The nanobody in this example covers a patch of beta strands and adjoining loops on Na(+)-translocating NADH-quinone reductase subunit B from Gammaproteobacteria. On this surface, leucine, isoleucine and proline side chains lie among glutamines and charged residues.

Target sequence, possibly one domain of the protein: MTIKELKKTFKQSQIPVQLLSQEGDIYLCQVDGKHLLRNNDASPAIFHSIGEAKETLGHHIAPHLQLVYSEAYDEMFHPEDKNQ

Starting nanobody: EVQLVESGGRLVRTGGSLRLSCAASGSTSNVLYEGWFRQAPGKEREVVALIVTEDSTTWHADFVKGRFTISRDNAKNTVYLQMNSLKPEDTAVYYCAAYDSPLLRRYWGQGTQVTVSS

A model of the two together, with the target as the first chain:
Amino acid sequence: MTIKELKKTFKQSQIPVQLLSQEGDIYLCQVDGKHLLRNNDASPAIFHSIGEAKETLGHHIAPHLQLVYSEAYDEMFHPEDKNQ
Amino acid sequence: EVQLVESGGRLVRTGGSLRLSCAASGSTSNVLYEGWFRQAPGKEREVVALIVTEDSTTWHADFVKGRFTISRDNAKNTVYLQMNSLKPEDTAVYYCAAYDSPLLRRYWGQGTQVTVSS
């Protein structure tokens, strides 16, 4: 599903839209619980901040974004506690 | 549960090439994406390349674009990283990862060392 298709689909049906946090401030977007969001050229959509994702997806979708950290609790709660 | 095993890391000279492999086993049917990450001594882990399991579309970080290529062999359940034009700054432990969508969990291999000499 591309960004253009998501914007069109979201006006008709509010499917789940989840930002998946990665290392280095990289965010992937999972849509409908099972697909990665694509740019309009079909490449995987990559965002470098939550703000960038909200701006790109627009004001209809942005309030419904769910933030998911697969390992974010370690980075959010222990940013300085990396055993070296 | 997904088990990942990396192989192929070794010492190579600047300008050399190397192919890393990541064999996946276990419950892989719900993997959303797979990827290569790296961590150099004293640096944070960083995303190198990602491959979408559904259709094998790829993304590469700018610092490896044109030099590294992620690919997948679906029959072998194996992800590759072809590394060309290697530089000393590519020296790191390379980790394979797989993301399980329903569990919202990334599984990691134990890593393979790549060392690029001048």

Every verdict on binding comes from a computed assessment of a modelled structure, with nothing measured. Each variant is built on the running best and compared with it. Numbering is sequential along each chain rather than by an antibody scheme, and residues belong to the binder unless identified as the target's.

## Variant 1: S101A

In CDR3, S101 hydrogen bonds to target Q30 and to the backbone of target G33. Swapping it for alanine gives a better predicted binder, which becomes the running best.

A101 only grazes those two residues, while Y99 gains a hydrogen bond to target Q30. In this setting, removing the serine hydroxyl may free the glutamine for a more suitable partner.

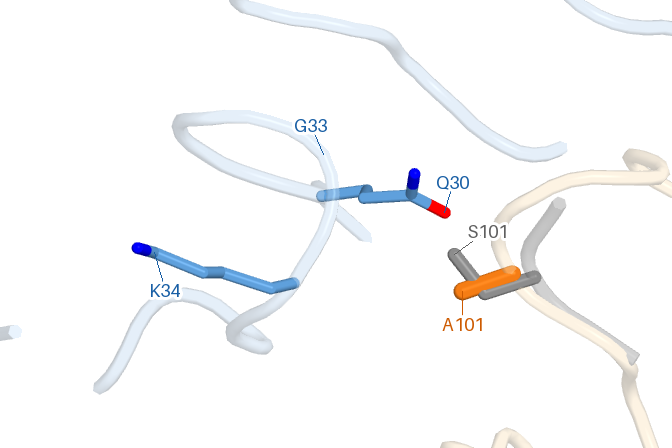
S101A is shown with the old side chain in gray, the new one in orange, and target Q30, G33 and K34 in blue. The close-ups each come from a single predicted structure, whose polar contacts are dashed; the discussion ignores those that don't recur across predictions.

## Variant 2: R106L

Leucine replaces R106, a CDR3 residue that hydrogen bonds to target Q22 and forms a salt bridge with target E23. The variant is a poorer predicted binder and is set aside.

L106 makes only glancing contact, and the binder shifts. R45 loses its own salt bridge with target E23, while V52 and T57 lose their contacts with target R38. A hydrocarbon probably cannot replace arginine among these polar partners.

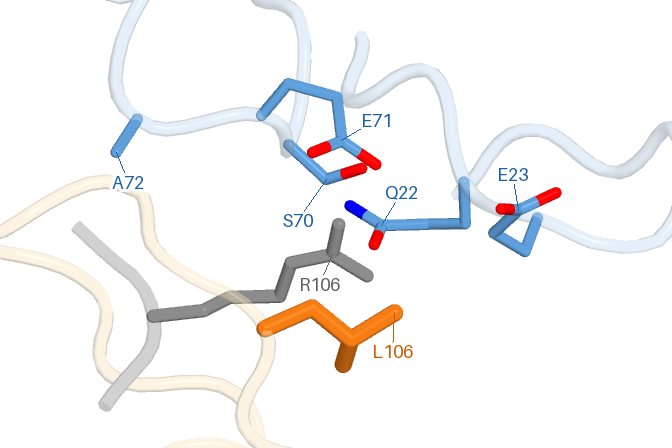
R106L is shown beside target Q22, E23 and S70.

## Variant 3: L104T

L104 in CDR3 rests against target V68. With threonine here, the design is a poorer predicted binder, so leucine stays.

T104 still meets target V68, although V52 loses its packing against target R38. The smaller, more polar side chain may bury less nonpolar surface, but the local contacts offer no clear explanation.

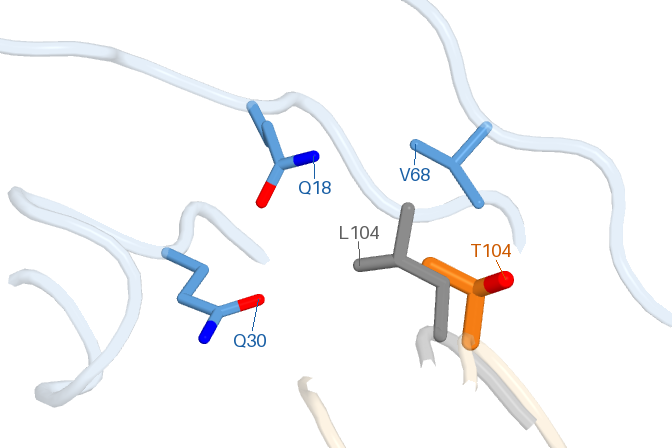
L104T appears with target Q18, Q30 and V68.

## Variant 4: R106Y

This swap puts tyrosine in place of the arginine that engages target Q22 and E23. The result is a poorer predicted binder, and R106 is retained.

Y106 keeps a hydrogen bond to target Q22 and lies against target Q22 and S70, but the binder shifts and V52 comes away from target L36. Both replacements at position 106 sacrifice the salt bridge, which suggests that the positive charge matters.

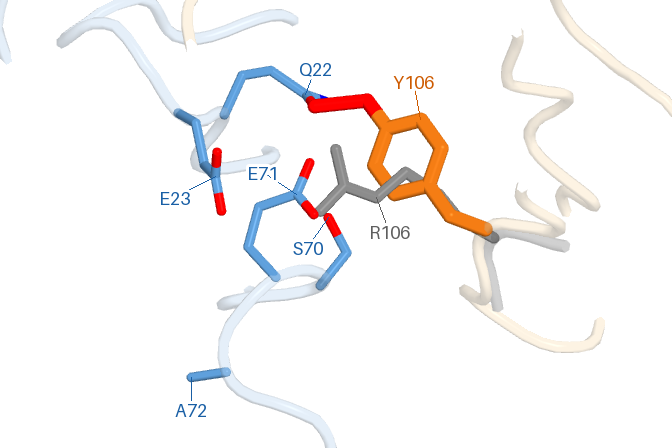
R106Y is drawn near target Q22, E23 and S70.

## Variant 5: L32D/T57V/T58A

In CDR1, L32 contacts target Q30, H35 and L36. In CDR2, T57 hydrogen bonds to target R38 and touches target P44, which T58 just brushes. Swapping all three yields a better predicted binder, and the set is carried forward.

D32 hydrogen bonds to the backbone of target L36, V57 sits against target A42 and S43, and A58 makes little contact. The binder settles into a new position, where Y33 meets target P44 and hydrogen bonds to the backbone of target L37, and the backbones of R45 and target G24 pair up. In exchange, Y33 loses its bond to target Q22, F37 leaves target E23, and L50 leaves target L28. The new backbone bonds may anchor this arrangement, though this comparison cannot credit any single swap.

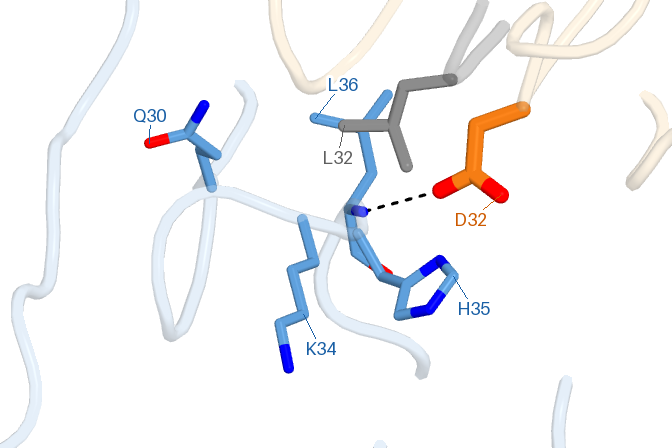
The L32D swap is shown with target Q30, K34, H35 and L36.

## Variant 6: V57L

Leucine lengthens the side chain at position 57, where valine lies against target A42 and S43. This makes a far poorer predicted binder, and valine remains.

L57 holds on to target A42 but loses target S43. Since both side chains are nonpolar, shape is the likely cause: compact, beta-branched valine seems to fit this loop more closely.

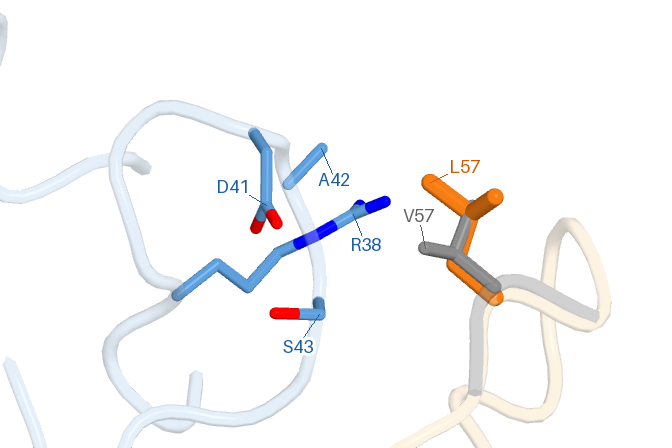
V57L appears beside target R38, D41, A42 and S43.

## Variant 7: D32Y/E54Q/P102E

These swaps reach all three CDRs. D32 bonds to the backbone of target L36, E54 skims target R38, and P102 leans on target K34. The combination is a far poorer predicted binder and is dropped.

Y32 touches target H35 and L36 without the backbone bond, and neither Q54 nor E102 finds a lasting partner. The binder moves, restoring some starting contacts but breaking the bonds to the backbones of target L37 and G24. Losing those anchors plausibly hurts, although the three swaps cannot be separated.

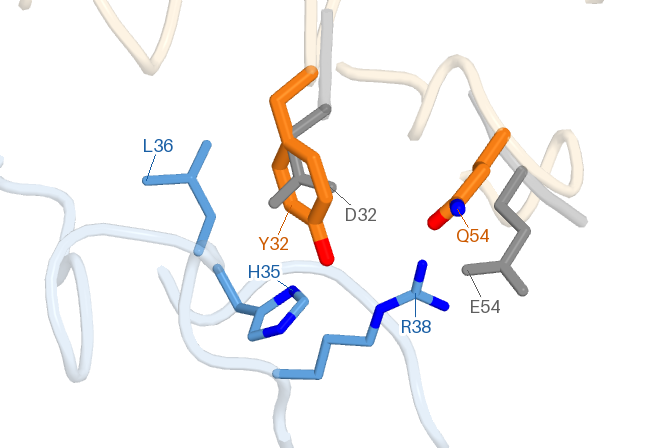
D32Y and E54Q are drawn with target H35, L36 and R38.

## Variant 8: Y33I/L50I/V57N

Y33 in CDR1 contacts target L28, L36 and P44 and bonds to the backbone of target L37. In CDR2, L50 covers target P44 and I46, and V57 meets target A42 and S43. Changing them together produces a far poorer predicted binder, leaving the running best in place.

I33 retains only target L28 and L36, I50 only target I46, and N57 only target A42. E54 gains a salt bridge with target R38, but D32 loses its backbone bond and CDR3 loses some packing. Thinner coverage around target P44 may contribute, with no one swap clearly responsible.

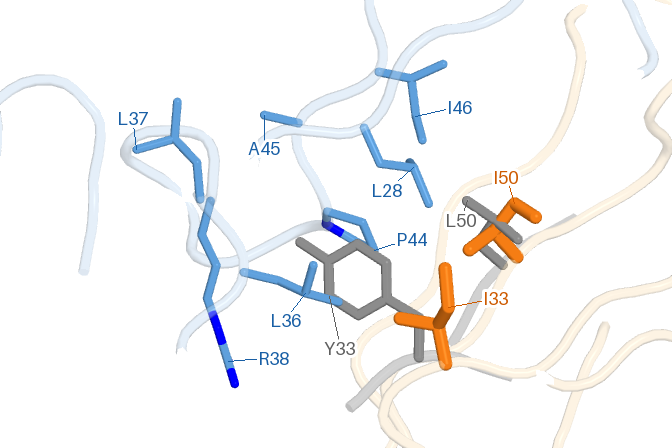
Y33I and L50I are shown among target L28, L36, L37, P44 and I46.

## Variant 9: V57T

Position 57 returns to threonine, replacing the valine that touches target A42 and S43. The reversion is a poorer predicted binder and is not kept.

T57 contacts the same pair. The side chains are nearly alike in shape, so the cost probably comes from partly burying a hydroxyl in place of a methyl group. This isolates a benefit of valine in the present arrangement and, together with V57L, suggests a preference for both small size and nonpolar character.

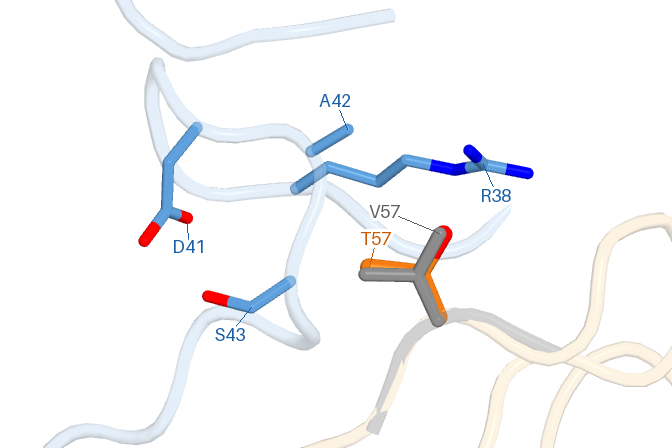
V57T is pictured near target R38, D41, A42 and S43.

## Variant 10: V52I

V52 in CDR2 nestles against target R38 and P44, and isoleucine adds one carbon to it. A far poorer predicted binder results, so V52 stays.

I52 keeps only target P44. Several starting contacts return, while Y33 leaves target P44 and the bonds to the backbones of target L37 and G24 disappear. The extra bulk may prevent the close approach that those bonds require.

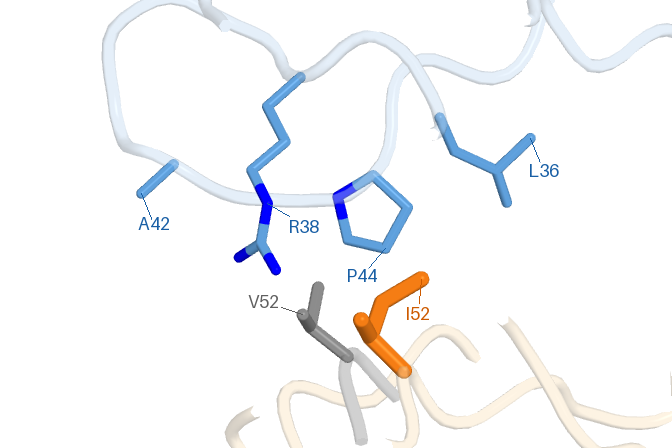
V52I is shown with target L36, R38, A42 and P44.

## Variant 11: V52D/E54W/R105K

Before these swaps, V52 contacts target R38 and P44, E54 lightly touches target R38, and R105 in CDR3 has no consistent partner. The variant is a far poorer predicted binder and is discarded.

The binder cannot be placed reliably, so its new contacts are unknown. A charge at the apparently snug position 52 could be costly, as could the bulk of tryptophan nearby, but neither is tested alone.

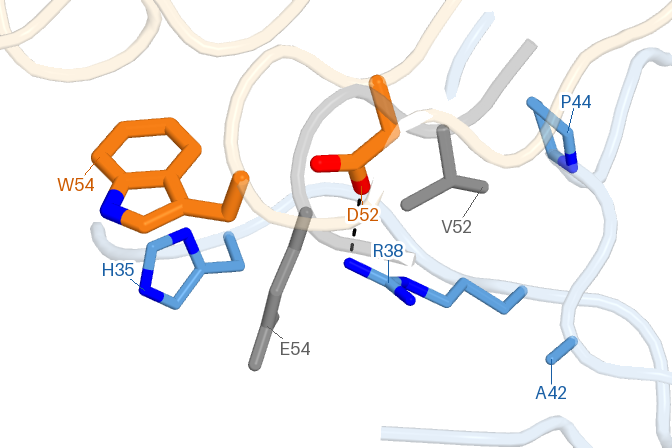
V52D and E54W appear with target H35, R38, A42 and P44.

## Variant 12: Y33F

Phenylalanine removes the hydroxyl from Y33, which touches target L28, L36 and P44 and bonds to the backbone of target L37. The design is a better predicted binder and takes over as the running best.

F33 lies against target L36, R38 and P44, giving up target L28 and the hydrogen bond. That bond may not have repaid the cost of stripping water from the hydroxyl, and the plain ring may settle more comfortably among these side chains.

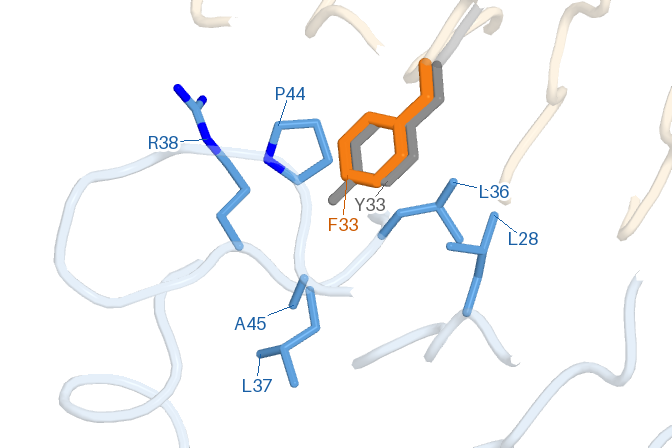
Y33F is drawn among target L28, L36, L37, R38 and P44.

## Variant 13: Y99G

Y99 in CDR3 spreads over target Q22, L28 and L36. Removing its side chain leaves a far poorer predicted binder, and tyrosine is kept.

G99 makes no stable contact and the binder shifts. D32 loses its backbone bond, and F33 trades target R38 and P44 for target L28. The tyrosine ring probably fills space that keeps its neighbours in position, and glycine may also loosen the loop.

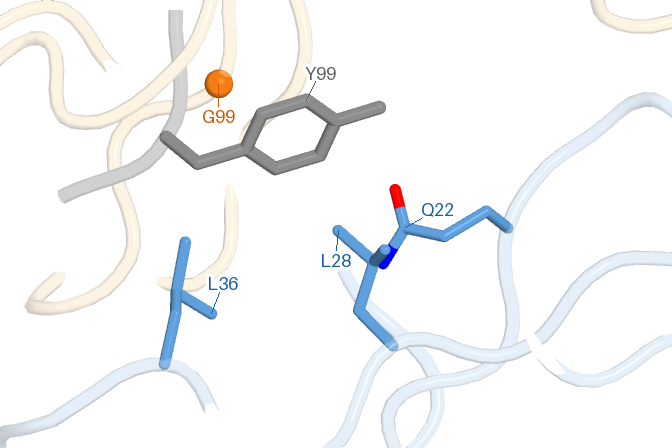
Y99G is shown beside target Q22, L28 and L36.

## Variant 14: A101S

Serine returns in place of A101, which now touches target H35 and L36 and hydrogen bonds through its backbone to target Q30. The variant is a comparable predicted binder, and the running best keeps alanine.

S101 preserves these contacts and adds a bond to the backbone of target K34, perhaps just offsetting the cost of burying its hydroxyl. The earlier advantage of alanine seems to depend on surroundings that have since changed.

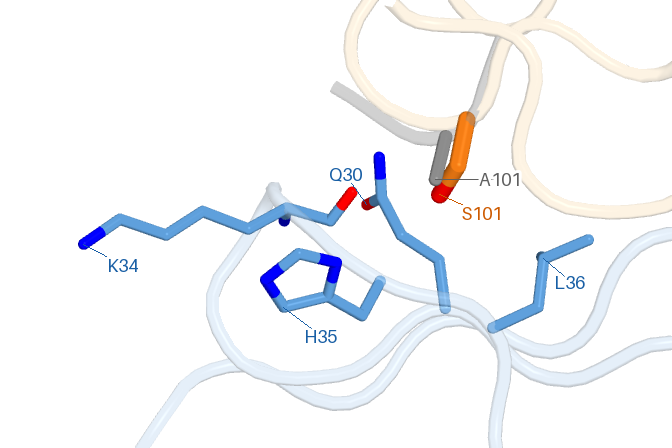
A101S appears with target Q30, K34, H35 and L36.

## Variant 15: T53V/Y99H/A101S

T53 in CDR2 has no regular target contact, Y99 covers target Q22, L28 and L36, and A101 meets target Q30, H35 and L36. Together the swaps give a poorer predicted binder, and none is adopted.

V53 stays clear of the target, and S101 again bonds to the backbone of target K34. H99 hydrogen bonds to target Q22 and touches target L28 but loses target L36. Because A101S alone changes little, the smaller, more polar ring is the likeliest cause, though an effect of T53V cannot be excluded.

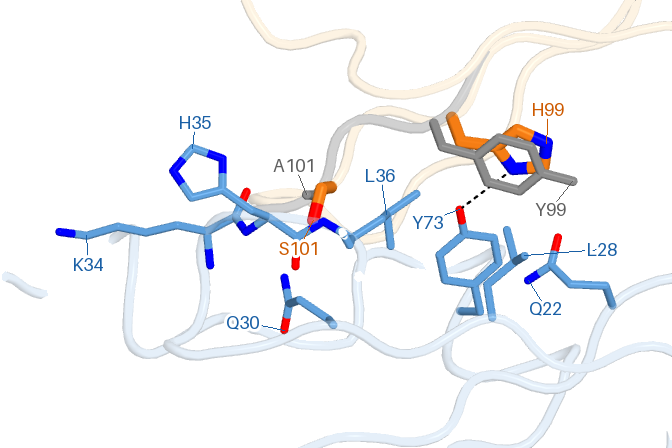
A101S and Y99H are drawn with target Q22, L28, Q30, K34 and L36.

## Variant 16: R105T

Threonine replaces R105, which only brushes target Y73 and F77. As a predicted binder the variant is about equal to the running best, which stays unchanged.

T105 has no persistent contact, suggesting that this CDR3 side chain contributes little to the interface.

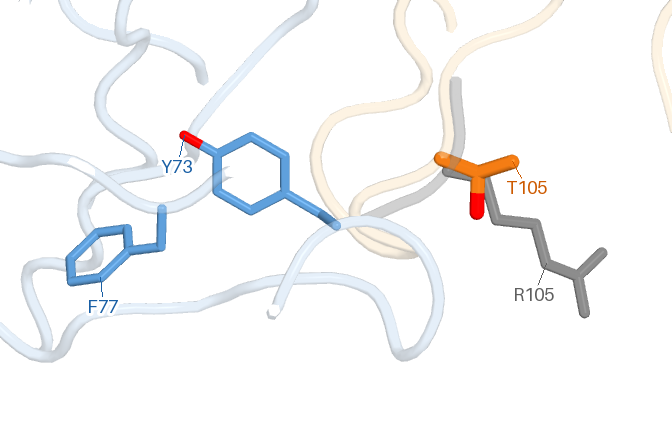
R105T is shown near target Y73 and F77.

## What the target wants

The best design overall is variant 12, carrying L32D/Y33F/T57V/T58A/S101A. It is a far better predicted binder than the start, and its interface is modelled with confidence.

Final nanobody: EVQLVESGGRLVRTGGSLRLSCAASGSTSNVDFEGWFRQAPGKEREVVALIVTEDSVAWHADFVKGRFTISRDNAKNTVYLQMNSLKPEDTAVYYCAAYDAPLLRRYWGQGTQVTVSS

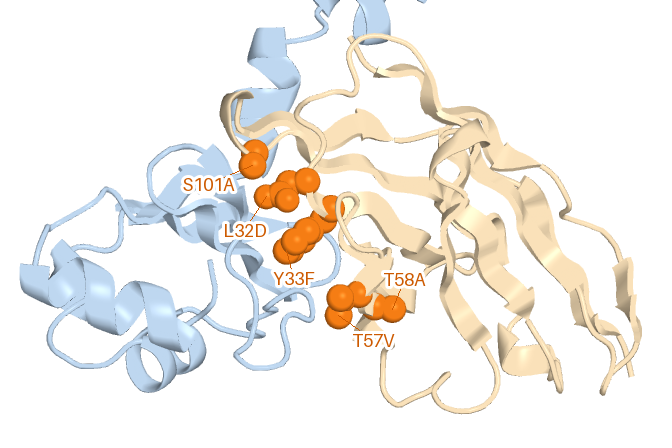
The whole final complex shows the target in pale blue and the binder in pale orange, with side chains that differ from the start as orange spheres.

The predictions favor two aromatic rings around target L36: phenylalanine at position 33, reaching target R38 and P44, and tyrosine at 99, covering target Q22 and L28. Beside them, compact valines at 52 and 57 suit the target loop from R38 to P44. L50 and W59 extend the nonpolar contact to target I46, and L104 meets target L20 and Q30, although of these three only L104 is tested alone.

Polar contacts surround this core. The favored arrangement has D32 bonded to the backbone of target L36 and framework R45 paired with the backbone of target G24. Salt bridges join R45 to target E23 and D55 to target R38. Arginine is preferred at 106, where it ends up engaging target Q22 and D74, though its replacements are tested only in the earlier arrangement. Position 101 accepts alanine or serine in the final setting, and 105 tolerates threonine.

The predictions argue against enlarging either valine, making position 57 or 104 polar, removing the ring at 99, or neutralizing 106. They favor close fit over simply adding hydrogen bonds, since an extra hydroxyl can find a partner without improving predicted binding.